# Side-chain swaps in a minibinder for a Burkholderia LBP/BPI/CETP family protein

The target was an LBP/BPI/CETP family protein from Burkholderia, possibly a single domain of it.

Target sequence: MTQEKNSRFGVVPYEGPVYQAARIQPDDAVLGLDVHITARGANRSTGFHVFLRIDPAQIAPPELDFVNLPPTGIVAQVIVPLSVSTTLKYPLNVEFVTIHDARGSHRVPIERILAANAA

Starting binder: NRMSSEELVEDIERKFKEAAKKVKNEKEMEEAIVRLAKELGFNLEGPADKSQRESFREYFREVWEKAQQ

Backbone model:
């Protein structure tokens, strides 16, 4: 019964998504290639499933797709927040994560956060 | 890598349905989920990915349950 799919990435959310990317560096920064990537927003009902999908065709550096899968069954028609995160390894010279969604491609700057200071 | 919008989401939904049809029990479900995640490019292994892994499993089970009807 889906009314329609609004993009190749599923249904466009009610709000967002808004992305953040942060390189979490332990005190041993030589080993800290991990970048924590989050997407936040809202959907117009319960029952959606949101993902940050790794684009298998893009490996240097990896790129992500934001995917918002429509519900499969009965839902409550209320606005619900969405949040999804993933961690990927990026060389230290990479300054942006590229994320694709229904609005296009977004270059999300990678911020640095020291793990010892994240308390 | 330059799939149309309908091709990407439809491909994901179809692959979930195909994988779910082959699952007969909970043990097989976890193996199928891991295999499908790798095939589709979903990273489910890190501590930051816990909610994504849980949502992936929930969606897979929803698809599997509808296939039983």
């Amino acid at each position: 019964m889906t009314q329609e799919k609004n993009s190749r990435f599923g249904v466009v959310p009610y709000e967002g998504p808004v992305y953040q990317a942060a390189r979490i560096q332990p005190d041993d920064a030589v080993l800290g290639l991990d970048v924590h990537i989050t997407a936040r927003g809202a959907n117009r009902s319960t029952g959606f499933h949101v993902f940050l999908r790794i684009d298998p065709a893009q490996i240097a550096p990896p790129e992500l797709d934001f995917v918002n899968l429509p519900p499969t069954g009965i839902v409550a028609q209320v606005i619900v927040p969405l949040s999804v995160s993933t961690t990927l390894k990026y060389p230290l010279n990479v300054e942006f994560v590229t994320i694709h969604d229904a609005r296009g491609s977004h270059r999300v700057p990678i911020e640095r956060i020291l793990a010892a200071n994240a308390a | 890598n330059r799939m149309s919008s309908e091709e990407l989401v439809e491909d994901i939904e179809r692959k979930f349905k195909e994988a779910a049809k082959k699952v007969k029990n909970e043990k097989e479900m976890e193996e199928a989920i891991v295999r499908l995640a790798k095939e589709l490019g979903f990273n489910l292994e890190g501590p930051a990915d816990k909610s994504q892994r849980e949502s992936f499993r929930e969606y897979f089970r929803e698809v599997w349950e509808k296939a039983q009807q």

All structures and binding outcomes here came from computer prediction, and none was measured in an experiment.

## The N-terminus and the loop after helix 2

The first variant, N1M, came out level with the starting design in the prediction. Binder N1 had no steady contact with the target, and methionine only grazed target D55 and A57, apparently too lightly to matter. The starting design remained the baseline.

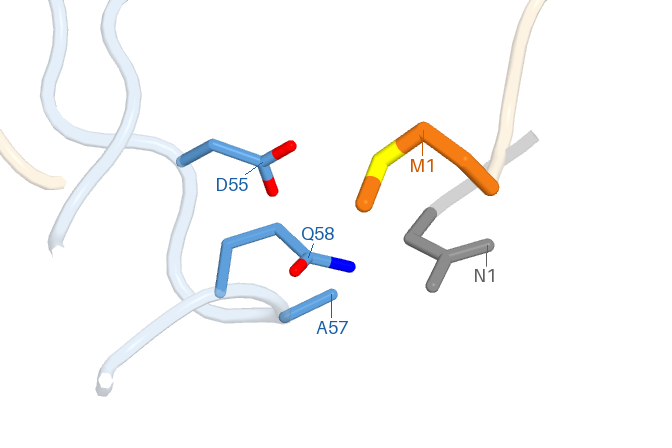
N1M near target D55, A57 and Q58, with the old side chain in gray, the new one in orange and target residues in blue. In every panel, a dashed line is a polar contact in that particular model; the text goes by what most predictions agree on, which may be fewer bonds.

L40K, in helix 2, came out far behind in the prediction. The backbone of binder L40 had hydrogen-bonded to target R53, and with lysine the binder could not be placed reliably. Lysine has the same backbone, so the cause may have been a positive charge near R53 or poorer packing within the binder.

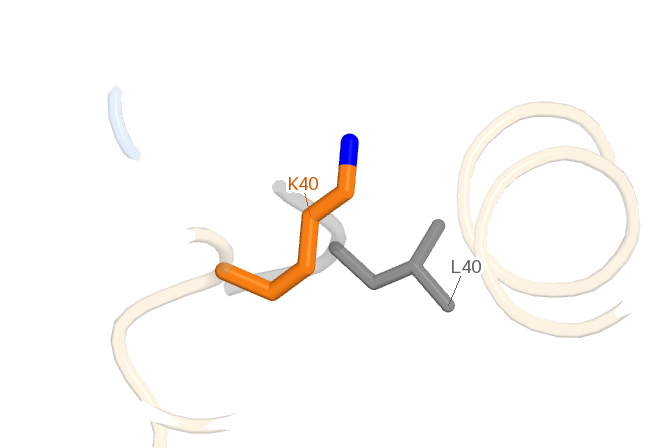
L40K, with no target residue near enough to be drawn.

The prediction put F42Q with D49N far behind the baseline. Binder F42 had packed against target F51 and R53, whereas glutamine reached only R53. Binder N49 kept the aspartate's hydrogen bond to target T86 and added one to the T87 backbone, but the bond from binder L40 to target R53 disappeared. Losing an aromatic partner for F51 was a plausible cause, though the swaps were not separated.

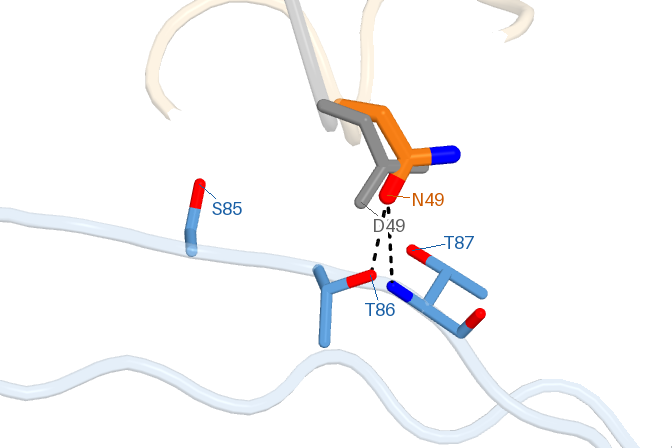
D49N beside target S85, T86 and T87.

G41E came out behind in the prediction. Binder G41 had made a backbone-to-backbone hydrogen bond with target I54, which glutamate traded for packing against target P56. Glycine can adopt backbone angles that other residues resist, and this loop may have needed them to reach I54.

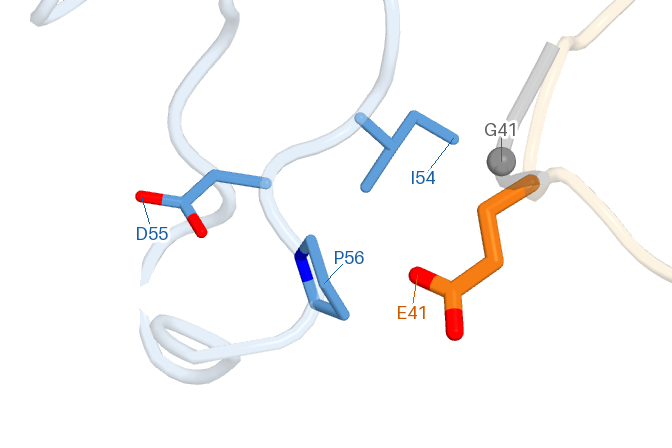
G41E beside target I54, D55 and P56.

Together, N43S and S51K came out ahead in the prediction and became the baseline. Serine gave up binder N43's hydrogen bond to the target T87 backbone and only brushed I54 and T86. In helix 3, binder S51 had made no steady contact, while the longer lysine packed against target S83. Binder A48 also settled against target T86, although binder V9 lost its backbone bond with target R8. The added packing may have outweighed the lost bonds, but neither swap could be credited alone.

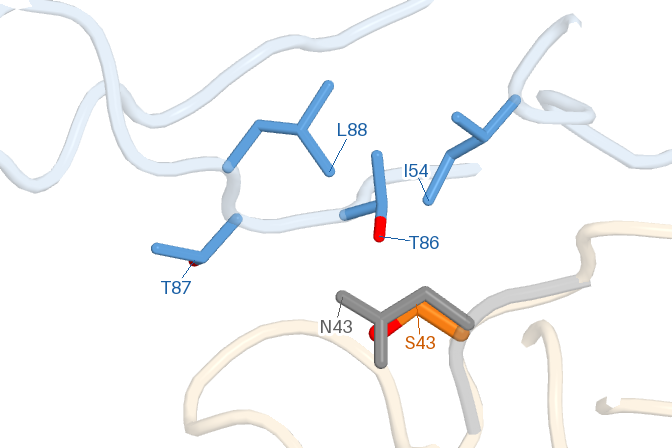
N43S among target I54, T86, T87 and L88.

## Helix 1, helix 3 and their flanking loops

R2E with E13D fell far behind in the prediction, with no dependable binding pose. Binder R2 had lightly touched target D55, Q58 and H100, and binder E13 had grazed target P70. Such faint contacts explained little. Reversing a charge near acidic D55 could have hurt, as could putting aspartate, a poor helix former, in helix 1.

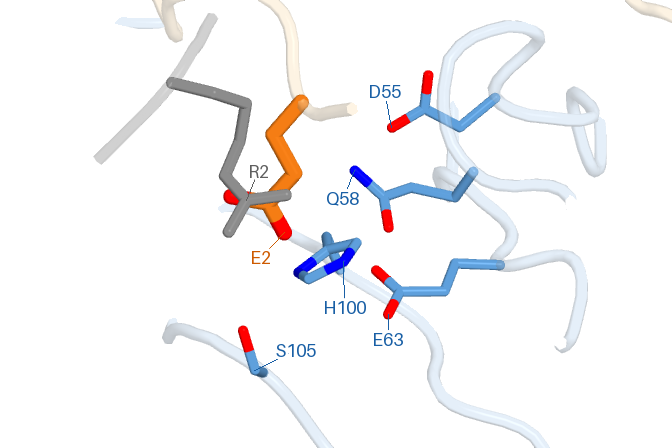
R2E laid onto the earlier design's pose, near target D55, Q58, E63, H100 and S105.

Q52M came out far behind in the prediction. Binder Q52, in helix 3, had hydrogen-bonded to the backbone of target L52 and packed against V84. Methionine packed against target F51, L52 and V84 but lacked the amide for that bond. Even with new contacts along helix 1, the extra packing apparently could not replace a polar link to the target's strand.

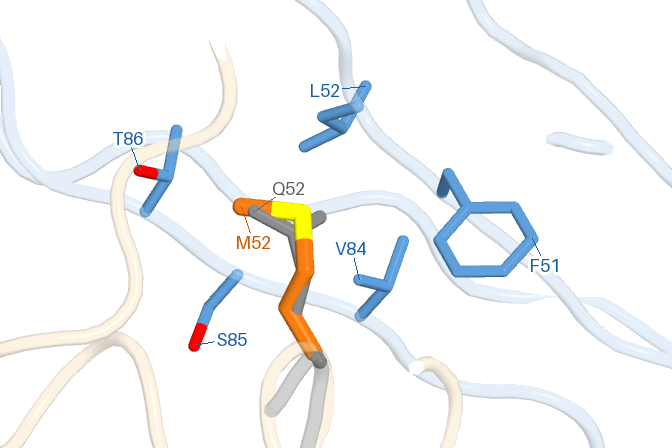
Q52M among target F51, L52, V84, S85 and T86.

With F56M, the binder came out ahead in the prediction, and the swap was carried forward. Both side chains packed against target F51 from helix 3, and binder V9 regained its backbone bond with target R8. Flexible methionine may have fitted against the ring more easily and let the binder seat better, though the local contacts showed no clear difference.

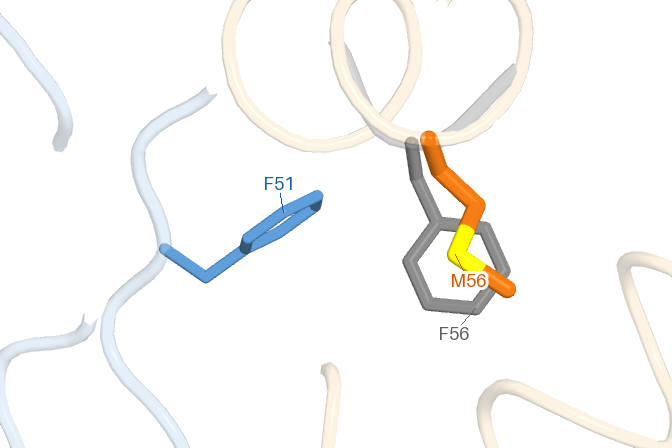
F56M against target F51.

M56W with Y59T landed far behind in the prediction and gave no trustworthy pose. Binder M56 had rested on target F51, and binder Y59 on target H49 and L69. Tryptophan may have crowded the first site, while short, branched threonine may have left a gap at the second.

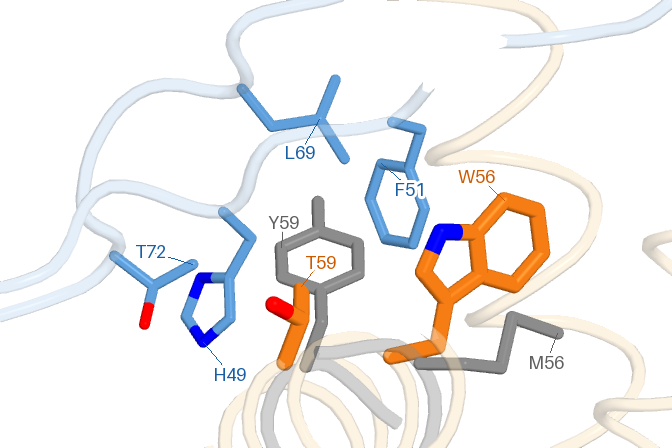
Y59T and M56W laid onto the earlier design's pose, with target H49, F51, L69 and T72.

The variant carrying A48M and Q52D also came out far behind in the prediction, without a reliable placement. Binder A48 had packed against target T86 while its backbone bonded to S85, perhaps leaving little room for methionine. At binder position 52, aspartate is shorter than glutamine and ordinarily cannot donate a side-chain hydrogen bond, so it probably suited the target L52 backbone poorly.

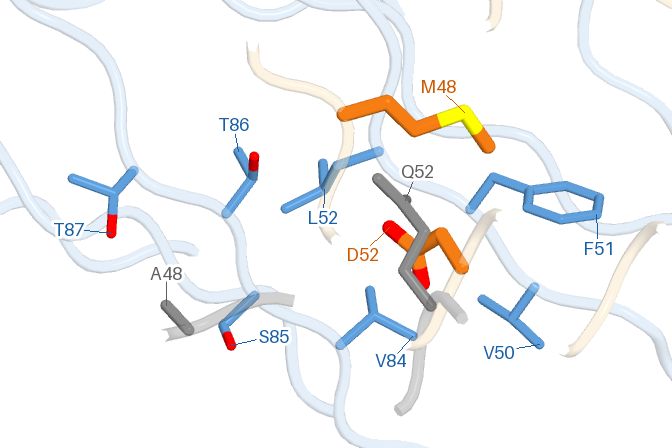
Q52D and A48M with target V50, F51, L52 and V84 through T87.

The prediction left F42R with S55Y far behind, and the binding pose became uncertain. Binder F42 had lain against target F51 and R53, and binder S55 against target H49 and F51. Arginine could have been repelled by R53, and tyrosine could have been too large for the space that serine occupied.

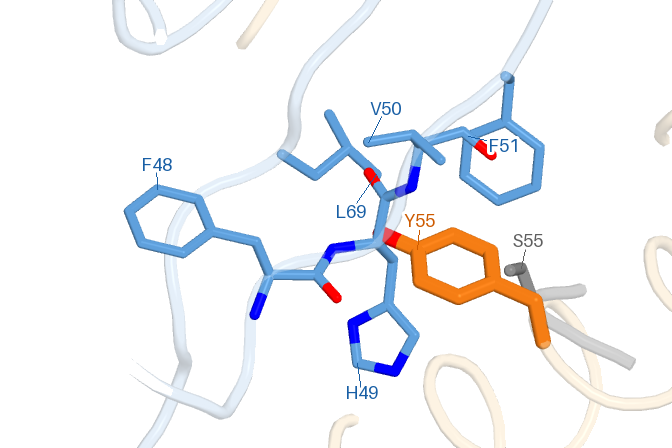
S55Y laid onto the earlier design's pose, near target F48, H49, V50, F51 and L69.

R2N with Y59F came out behind in the prediction. In this baseline, binder R2 formed a salt bridge with target E63 and both bonded to and packed against target H100, whereas asparagine made no steady contact. At binder position 59, phenylalanine kept the tyrosine's packing on target H49 and L69. The lost arginine contacts therefore seemed the likelier cause, although a role for the tyrosine hydroxyl remained possible.

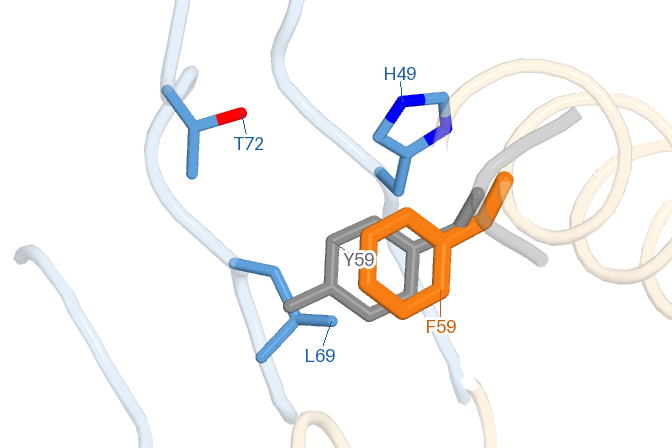
Y59F beside target H49, L69 and T72.

E6G with L8I came out about even with the baseline in the prediction and was not kept. Binder E6 had packed against target R8, which glycine scarcely touched. In helix 1, isoleucine retained leucine's packing on target F9 and R53 and exchanged D65 for R8. The binder's central loop also gained contacts with target T87, so small gains and losses may have cancelled.

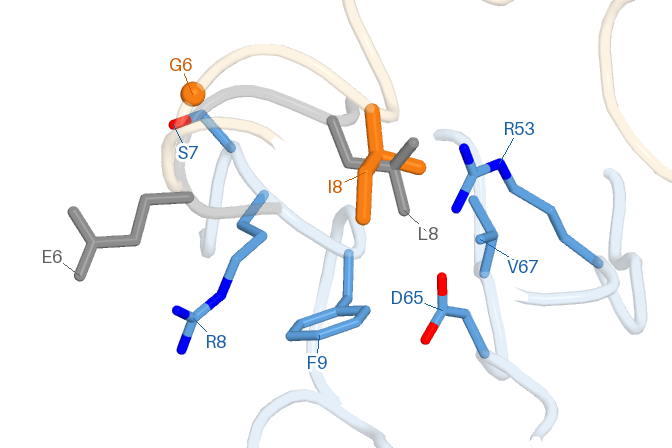
L8I and E6G near target S7, R8, F9, R53, D65 and V67.

Q52S with M56F came out far behind in the prediction, and no pose was convincing. Phenylalanine at binder position 56 had already packed against target F51 in an earlier baseline, from which this variant differed only by Q52S. That pointed to the serine, probably too short to reach the target L52 backbone or pack against V84.

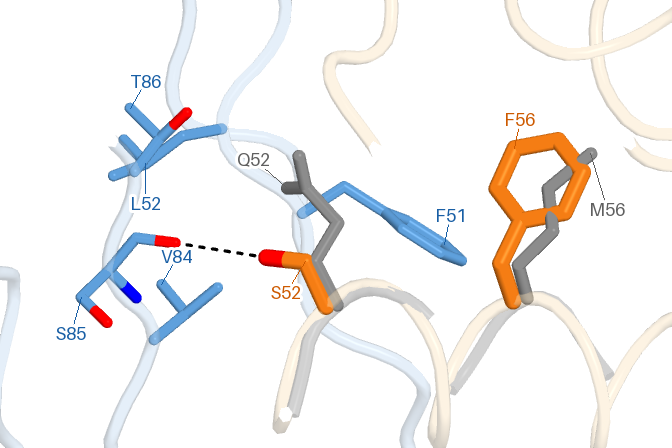
Q52S and M56F with target F51, L52, V84, S85 and T86.

## The central loop and the target's strands

E6Q with S43K came out ahead in the prediction and became the baseline. Glutamine at binder position 6 made only glancing contact with target R8, where glutamate had packed. Binder K43 replaced serine's faint contacts with a hydrogen bond to the target T87 backbone, a link that the original asparagine had also made. Binder V9 gained packing on target G10. The restored bond may have helped, but the two swaps were tested only together.

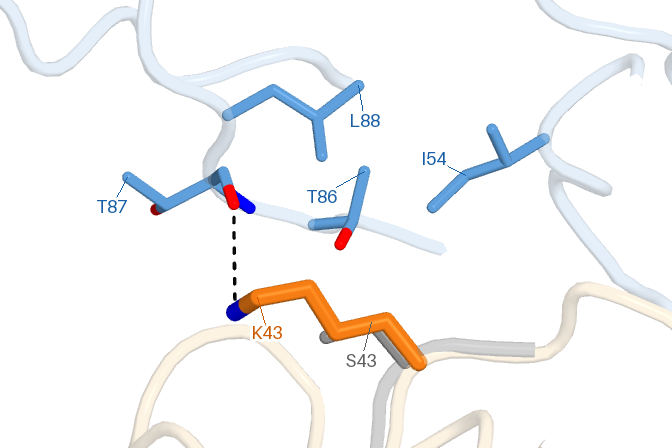
S43K among target I54, T86, T87 and L88.

F42H with A48F finished far behind in the prediction, with no secure pose. Histidine offered a smaller, more polar ring where binder F42 had packed against target F51 and R53. Phenylalanine added bulk where binder A48 had sat close to target S85 and T86. Either could have unseated the loop.

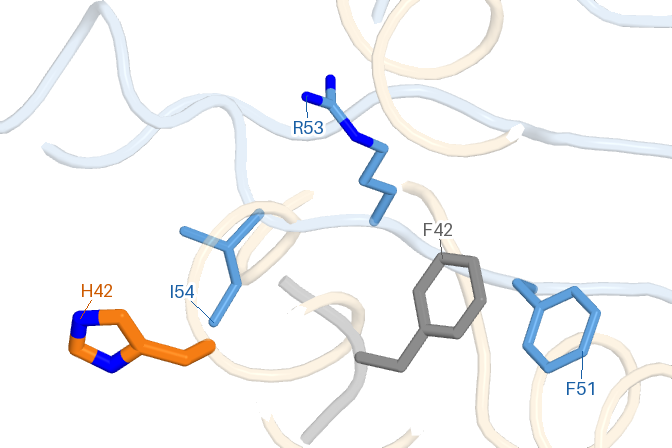
F42H laid onto the earlier design's pose, beside target F51, R53 and I54.

Q52W with E62L came out far behind in the prediction, and the binder could not be positioned with confidence. Tryptophan replaced the slender amide that had bonded to the target L52 backbone. Leucine, also in helix 3, could not make binder E62's hydrogen bonds to target H49 and T72. Both swaps plausibly disrupted polar links.

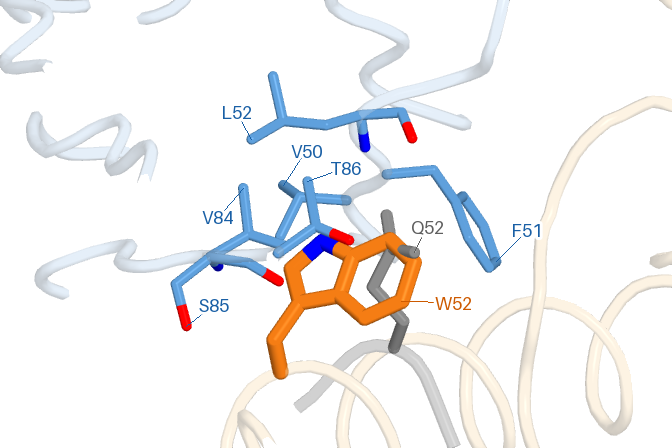
Q52W laid onto the earlier design's pose, with target V50, F51, L52, V84, S85 and T86.

## The complex and the target's preferences

The best design carried E6Q, N43K, S51K and F56M. It came out far ahead of the starting design in the prediction, with a confidently modelled interface.

Final binder: NRMSSQELVEDIERKFKEAAKKVKNEKEMEEAIVRLAKELGFKLEGPADKKQRESMREYFREVWEKAQQ

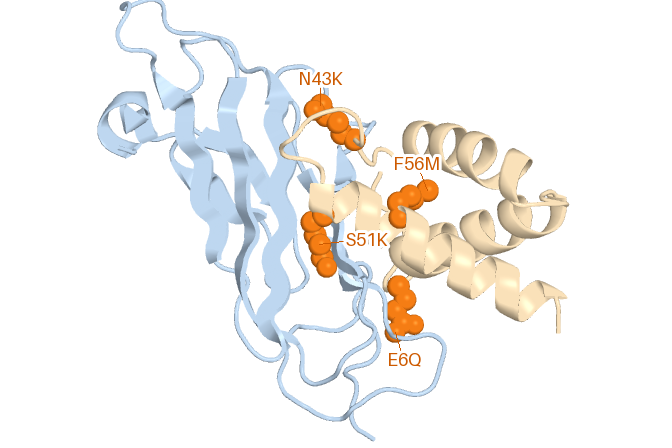
The final complex, with the target in pale blue, the binder in pale orange and the side chains that differ from the start as orange spheres.

The predictions favored a close hydrophobic fit around target F51, supplied by binder F42 and by methionine rather than phenylalanine at position 56. Binder Y59 laid its ring against target H49 and L69, while binder L8, V9 and I12 covered target F9, V67 and L69.

Around this patch, they favored hydrogen bonds to the target's strands. Binder Q52 was the clearest case, since every variant that replaced it fell far behind. Binder L40 and G41 held target R53 and I54 through their backbones, and neither tolerated the charged replacement tried. Binder D49 bonded to target T86, and binder E62 to target H49 and T72.

On less direct evidence from paired swaps, the predictions favored lysines at binder positions 43 and 51, arginine at position 2 near the target's acidic residues, and small side chains at 48 and 55. They disfavored variants that made F42 polar, added bulk at those close-fitting positions, or traded a hydrogen-bonding side chain for extra hydrophobic contact at position 52.